# Redesigning a nanobody against the dihydrolipoamide acyltransferase component of *Pseudonocardia* branched-chain alpha-keto acid dehydrogenase complex

Target: MSTDIVMPQLGLTMETGILTGWLVQEGATVAQDDPVAEISTDKVEHELVAPADGVITILRPADDEAELPVGTVLARLN

Starting nanobody, numbered sequentially: QVQLQESGGGLVQPGGSLRLSCAASGRTFSTLAMGWFRQAPGKGREFVASIDGNGDSTDYTDSVKGRFTISRDNAKNTMYLQMNNLKPEDTATYYCARPNFPAPSRLESTYYHWGQGTQVTVSS

Here is the predicted structure of the unmutated complex.
Amino acid sequence: MSTDIVMPQLGLTMETGILTGWLVQEGATVAQDDPVAEISTDKVEHELVAPADGVITILRPADDEAELPVGTVLARLN
Amino acid sequence: QVQLQESGGGLVQPGGSLRLSCAASGRTFSTLAMGWFRQAPGKGREFVASIDGNGDSTDYTDSVKGRFTISRDNAKNTMYLQMNNLKPEDTATYYCARPNFPAPSRLESTYYHWGQGTQVTVSS
Repeated sequence: MSTDIVMPQLGLTMETGILTGWLVQEGATVAQDDPVAEISTDKVEHELVAPADGVITILRPADDEAELPVGTVLARLN
Repeated sequence: QVQLQESGGGLVQPGGSLRLSCAASGRTFSTLAMGWFRQAPGKGREFVASIDGNGDSTDYTDSVKGRFTISRDNAKNTMYLQMNNLKPEDTATYYCARPNFPAPSRLESTYYHWGQGTQVTVSS
């Protein structure tokens, strides 16, 4: 079963966020609720956790200068 | 795996009140946000309210502001929705859900764990 990890909407008017870092490597085995990524919105940093157990496929590189739309698929968990 | 179970739904007259509960089990509840969504017959599922992991920050869809209050008791691993001044348009199945971060969100696709739903019917 495949699960997409997406850029969330963290504010009422938020339309983009910044993926500032990955906390795991491509192909890592993760458990539900393990920290996997850091994002930034309105200069506030947030940590995303794995929504399930699985092996992560990273689909977007971290880039402090790239704004990604809400809903952008950042990684896939299988 | 976290499991979510709603309770507290029922039949109520317009102007009445209900309090919904969402019990979380299997994982810690206290570090991630929670939300309520609802789905009326023949409609898509829509955002109702969300609360951050500590209970300090909340968000509501416009149609429920001033009438609904979301809260949580992390010691009991339970989230609540107090629904006052209920209207027929509030009739729906109500679902609790949990995303993968601690801040409130309206975006359904970031909620990965869902309850089975509880029915709220507002009818005269």

All structures and binding changes here are computed by a model that scores predicted interfaces; none is measured.

## CDR3 across the target's strands and loops

What happens to the starting nanobody when two CDR3 residues change together, F101L + Y112N?

Result: The mutant is predicted to bind far worse, so the start remains the running best. Phe101 rests on the target's Pro8, Leu10 and Leu48. Tyr112 packs against Thr3 and Pro51, and its side chain hydrogen-bonds to the backbone of Asp4 and Val6. The model finds no reliable placement for the mutant. Loss of both aromatic rings may contribute, but the two mutations can't be separated.

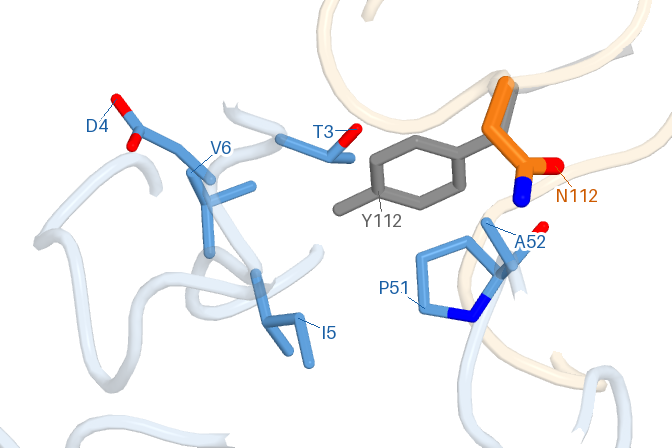
Y112N, laid onto the earlier design's pose, with target residues Thr3, Asp4, Val6 and Pro51 nearby. Here and below, any dashes link polar atoms that lie close in one sampled model; only those that persist from model to model count as bonds in the text.

What if Phe101 becomes a larger aromatic residue, F101W?

Result: Predicted binding is far weaker, and the mutation is dropped. Phe101 touches Pro8, Leu10 and Leu48, whereas the Trp101 mutant has no dependable pose. Trp is still aromatic and greasy, so its extra bulk is a plausible problem.

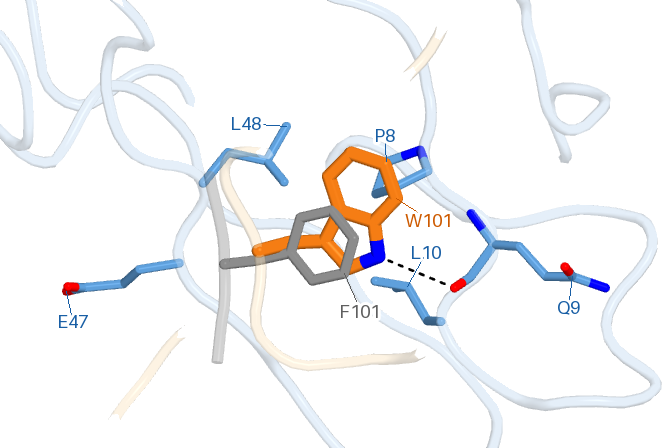
F101W beside target residues Pro8, Leu10 and Leu48.

What does a negative charge do at CDR3 position 100, in N100D?

Result: This mutation is predicted to weaken binding greatly, leaving the running best unchanged. Asn100 packs on the target's Val49 and hydrogen-bonds to that residue's backbone through both its own backbone and its side chain. With Asp100 the predicted complex loses its definition. Asn and Asp are similar in size, so the added charge is the likelier culprit.

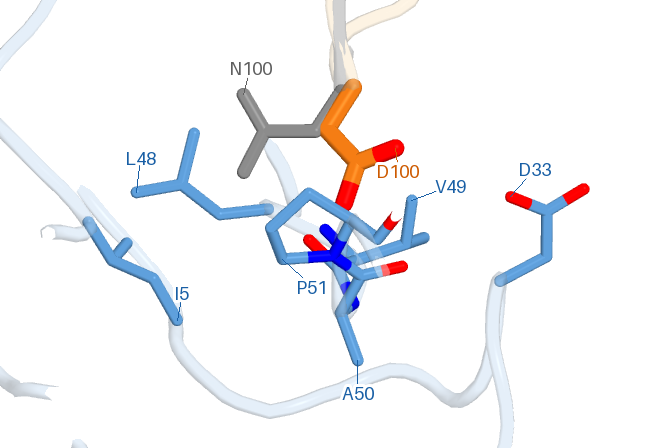
N100D, laid onto the earlier design's pose, near target residues Leu48, Val49 and Pro51.

How does the nanobody respond when two CDR3 arginines are replaced, R98H + R106D?

Result: The mutant is much less likely to bind, by the model, and is not kept. Arg98 forms a salt bridge with the target's Asp33, while Arg106 lies against Leu12. Neither contact can be relied on in the mutant. His carries a positive charge less readily than Arg, and Asp reverses the charge, so weaker electrostatics may matter; which mutation does more harm is unknown.

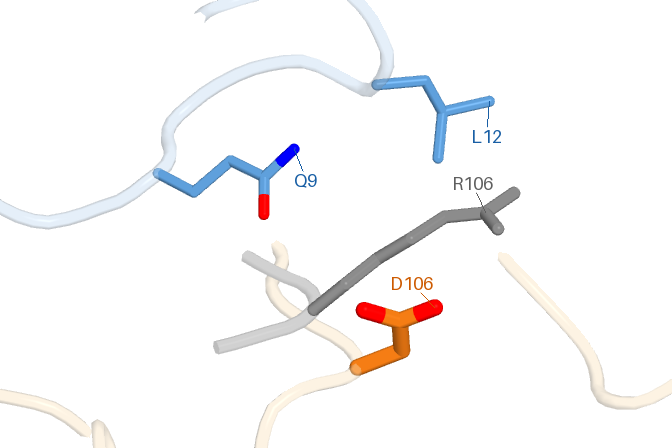
R106D beside target residues Gln9 and Leu12.

What follows from placing His at 101 and Asp at 110, F101H + T110D?

Result: The pair is predicted to strengthen binding greatly, and both mutations join the running best. His101 keeps Phe101's contacts with the target's Pro8, Leu10 and Leu48. At 110, Thr only packs on Pro8; Asp keeps that contact and adds a side-chain hydrogen bond to the backbone of Gln9. The binder's Ala103 also comes to rest on Leu10. The new polar contact may help, but the gain belongs to the pair.

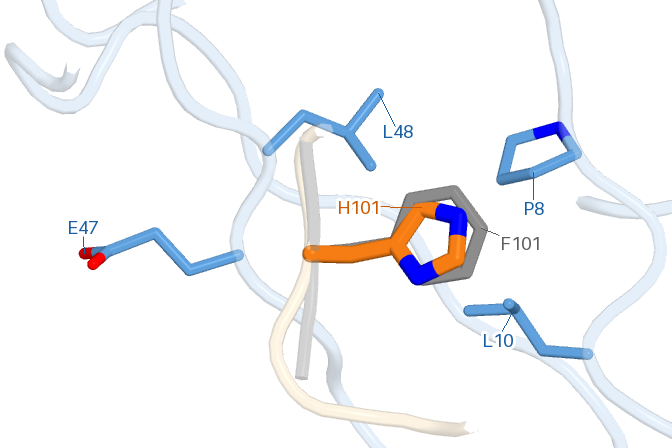
F101H beside target residues Pro8, Leu10 and Leu48.

Can a longer side chain serve near the end of CDR3, in H113R?

Result: No; the mutant is predicted to bind far worse, and His113 stays. His113 packs on the target's Pro51 and hydrogen-bonds to that residue's backbone and to Gln32. No trustworthy arrangement emerges with Arg113. Arg is longer and more strongly charged than His, which may make it a poor replacement in this spot.

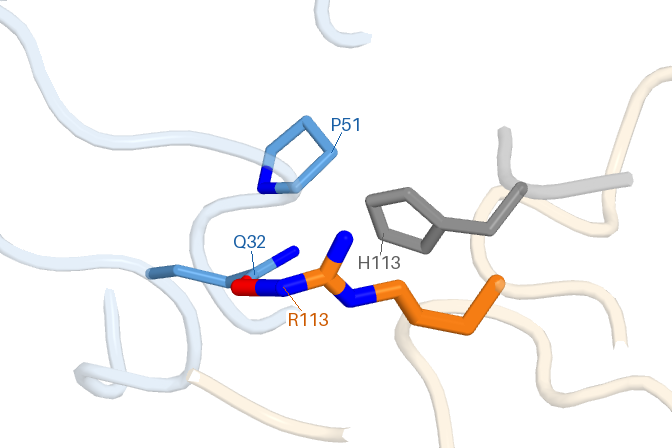
H113R beside target residues Gln32 and Pro51.

What happens when a CDR3 Ala loses its methyl group and a nearby Leu changes shape, A103G + L107I?

Result: Predicted binding is far weaker, and the running best stands. Ala103 packs on the target's Leu10; Gly103 makes only slight contact with Leu10 and His46. Ile107 still rests on Gln9, as Leu107 does, but the whole pose shifts and Tyr112 loses its hydrogen bond to the backbone of Val6. Gly's missing side chain may cost some packing, though the pair hides each mutation's share.

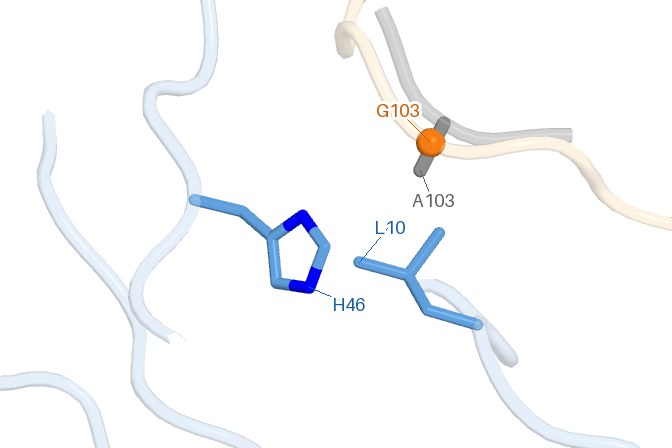
A103G beside target residues Leu10 and His46.

## CDR1 beside Asp33

What does a polar residue do at CDR1 position 29, in F29N?

Result: The mutation is predicted to boost binding and is carried forward. Phe29 has no steady contact with the target, whereas Asn29 packs on Asp33 and hydrogen-bonds to it. Nearby, Arg27's backbone gains a hydrogen bond to Gln32; His113 now packs on Gln32 but gives up its hydrogen bond there. A polar amide plausibly suits the charged Asp33 better than a greasy ring.

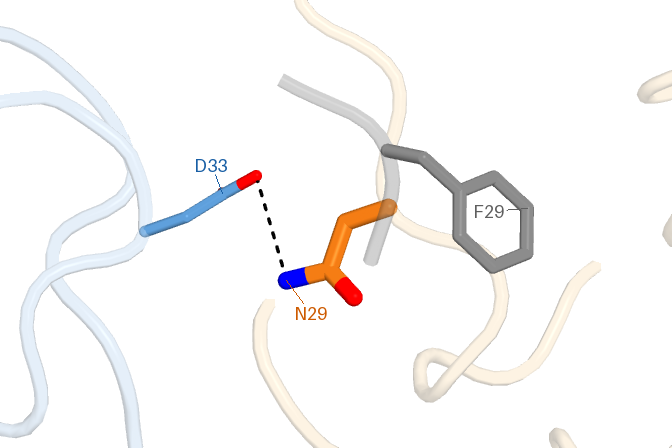
F29N beside target residue Asp33.

## CDR3 along the Pro8 to Leu12 loop and its neighbors

Does position 110 work with a purely greasy side chain, D110V?

Result: Less well: the mutant is predicted to bind worse, and Asp110 remains. Val110 keeps the packing on the target's Pro8 but loses the hydrogen bond to the backbone of Gln9, which its side chain cannot make. His113 regains a hydrogen bond to Gln32, while Tyr112 loses the one to Val6's backbone. The missing polar contact at 110 is a reasonable explanation for the decline.

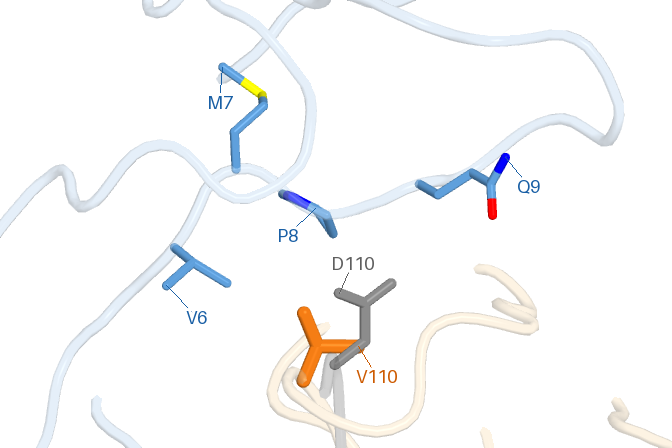
D110V near target residues Val6, Pro8 and Gln9.

What comes of lengthening an acid in CDR2 and introducing a positive charge in CDR3, D59E + L107R?

Result: By the model, this mutant is more likely to bind, and it becomes the running best. Residue 59 only grazes the target's Leu12, before and after. Leu107 packs on Gln9; Arg107 keeps that contact and also reaches Val70. The longer side chain may help through this added contact, although the trial doesn't isolate it from D59E.

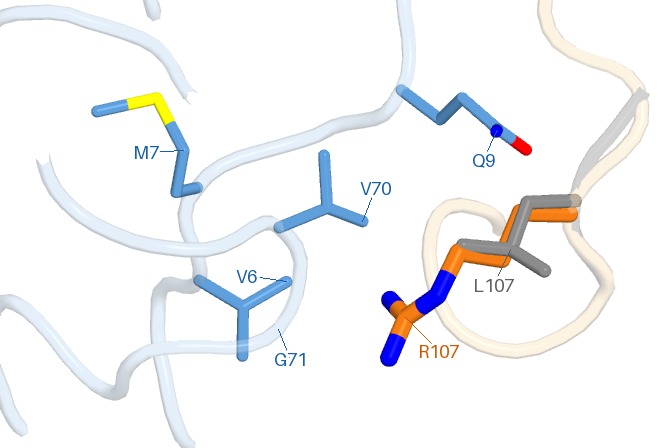
L107R beside target residues Gln9, Val70 and Gly71.

Can a long, charged side chain replace the CDR3 tyrosine, in Y112R?

Result: The mutation is predicted to diminish binding severely, so Tyr112 is retained. Tyr112 packs on the target's Thr3 and Pro51 and hydrogen-bonds to the backbone of Asp4 and Val6. The Arg112 complex cannot be placed with confidence. Arg can form hydrogen bonds but has no aromatic ring, which hints that the ring matters.

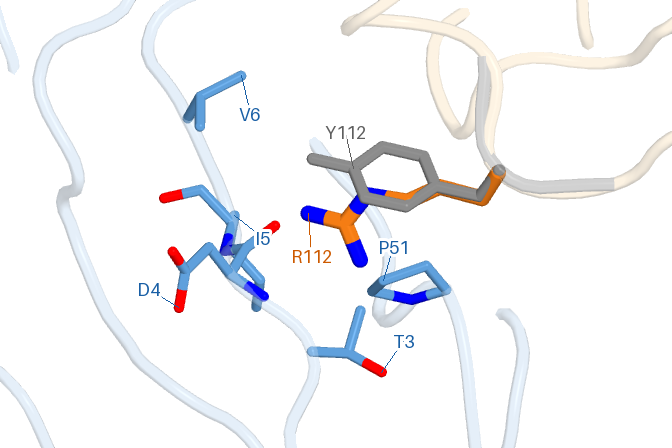
Y112R, laid onto the earlier design's pose, near target residues Thr3, Asp4, Val6 and Pro51.

What if Arg98 gives way to an aromatic residue while Arg106 keeps its charge as Lys, R98Y + R106K?

Result: Predicted binding is much weaker, and neither mutation is kept. Tyr98 loses the salt bridge to the target's Asp33, and Lys106 no longer settles on Leu12. His113 also loses its packing on Gln32 and Pro51. Tyr has no positive charge to offer Asp33, a likely part of the cost, but the effects remain entangled.

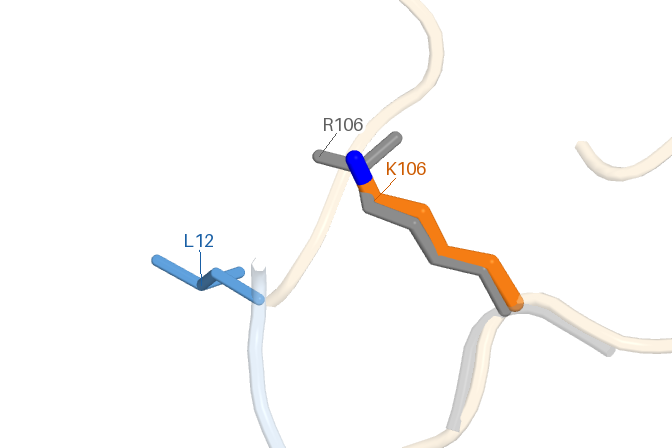
R106K near target residue Leu12.

How do His at 98 and Glu at 112 fare together, R98H + Y112E?

Result: This mutant is predicted to bind far worse and is set aside. Arg98's salt bridge with the target's Asp33 and Tyr112's contacts with Thr3, Asp4, Val6 and Pro51 all lose their reliable footing. Glu brings a negative charge and no ring, a plausible handicap beside Asp4, but the trial cannot apportion the loss.

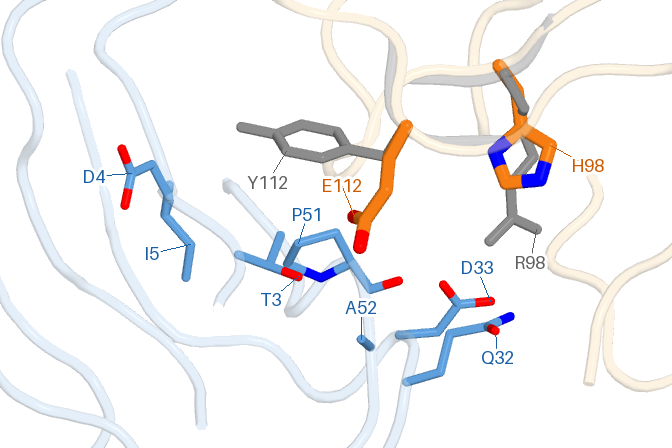
R98H and Y112E, laid onto the earlier design's pose, near target residues Asp4, Asp33 and Pro51.

What do two small hydroxyl-bearing residues do in CDR3, P104T + D110S?

Result: The pair is predicted to weaken binding, so the running best is unchanged. Ser110 keeps both the packing on the target's Pro8 and the hydrogen bond to Gln9's backbone. Thr104, like Pro104, only brushes Gln9 and Leu10, with a slight touch on Gly11 as well. These contacts don't explain the decline.

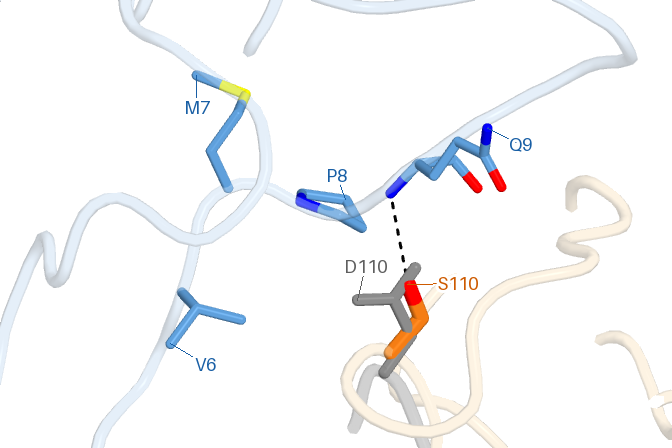
D110S near target residues Val6, Pro8 and Gln9.

Is a charged side chain tolerated at position 103, in A103D?

Result: Not by the model, which predicts far weaker binding; Ala103 stays. Ala103 packs on the target's Leu10, and the Asp103 mutant yields no dependable complex. Setting a charge against a greasy leucine is a likely reason.

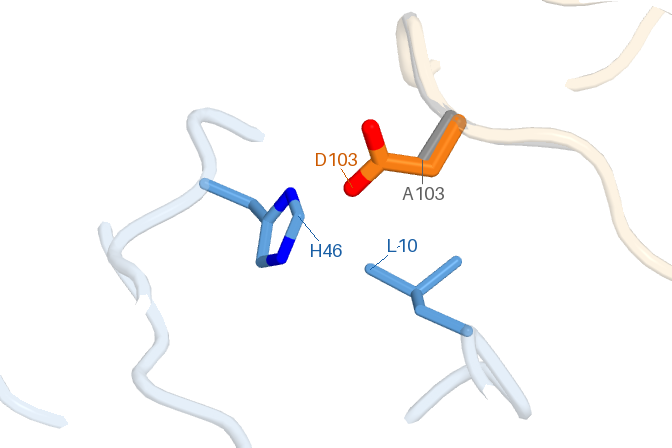
A103D, laid onto the earlier design's pose, near target residues Leu10 and His46.

## CDR1 and CDR3 at Asp33 and Val49

What happens when both loops change at once, N29Y + N100V?

Result: The mutant is predicted to bind far worse and is not adopted. Tyr29 still packs on the target's Asp33, but the hydrogen bond there now comes from the binder's backbone. Val100 keeps the backbone pairing with Val49 and adds packing on Pro51, yet loses the side-chain hydrogen bond to Val49's backbone. Val2 and Arg27 gain contacts with Gln32 and Asp34 that do not rescue the mutant. The lost amide interactions may matter, but the two mutations share the blame.

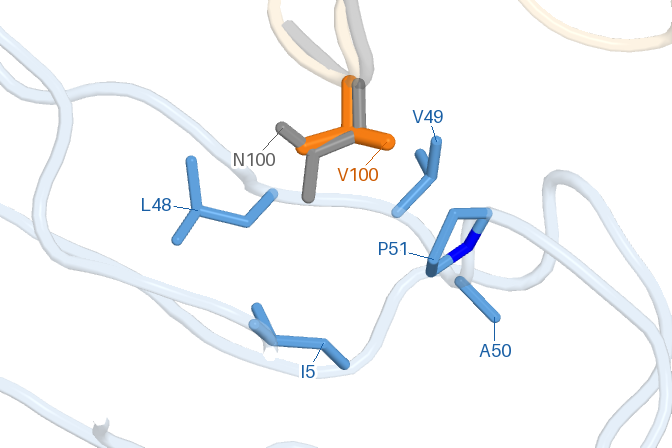
N100V beside target residues Val49 and Pro51.

The overall best is the design reached with D59E + L107R, which also carries F29N, F101H and T110D. It is predicted to bind far better than the start.

Final nanobody: QVQLQESGGGLVQPGGSLRLSCAASGRTNSTLAMGWFRQAPGKGREFVASIDGNGDSTEYTDSVKGRFTISRDNAKNTMYLQMNNLKPEDTATYYCARPNHPAPSRRESDYYHWGQGTQVTVSS

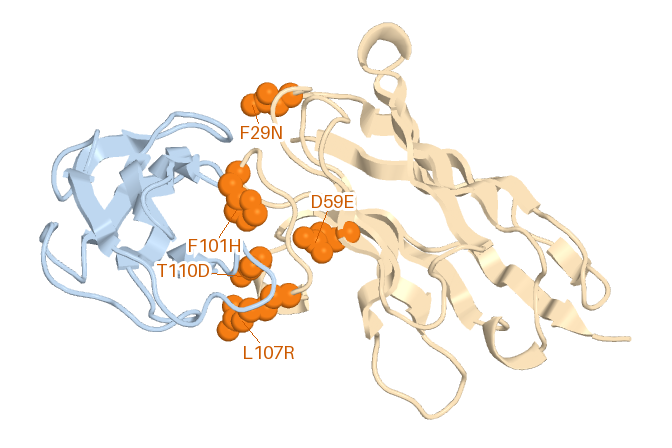
The whole final complex, with the target pale blue, the binder pale orange and the side chains that differ from the start as orange spheres.

## What this target wants from a binder

The predictions favor a CDR3 that keeps Tyr at 112, where Asn, Arg and Glu all fare far worse, though only Arg is tested alone. They also favor the neutral amide of Asn100 beside Val49: Asp alone is strongly disfavored, and Val fails alongside N29Y. At 113, His is preferred to Arg.

Against Pro8, Leu10 and Leu48, position 101 appears to suit a ring of modest size. Trp is disfavored, while His does well in company with Asp110. Small, uncharged Ala suits 103; Asp is a poor choice, and Gly looks poor in a paired test. At 110, Asp is preferred to Val, and probably to Ser, though that comparison includes P104T.

Around the charged Asp33, Asn29 is favored over Phe, and keeping Arg98 looks prudent. Keeping Arg106 against Leu12 does too, but every test of 106 also changes 98. Arg107 is promising for its reach to Val70, with its credit shared with D59E.

In short, the predictions favor keeping the aromatic and amide anchors, matching Asp33 with polar or positive side chains, and avoiding excess bulk at 101 or charge at 103.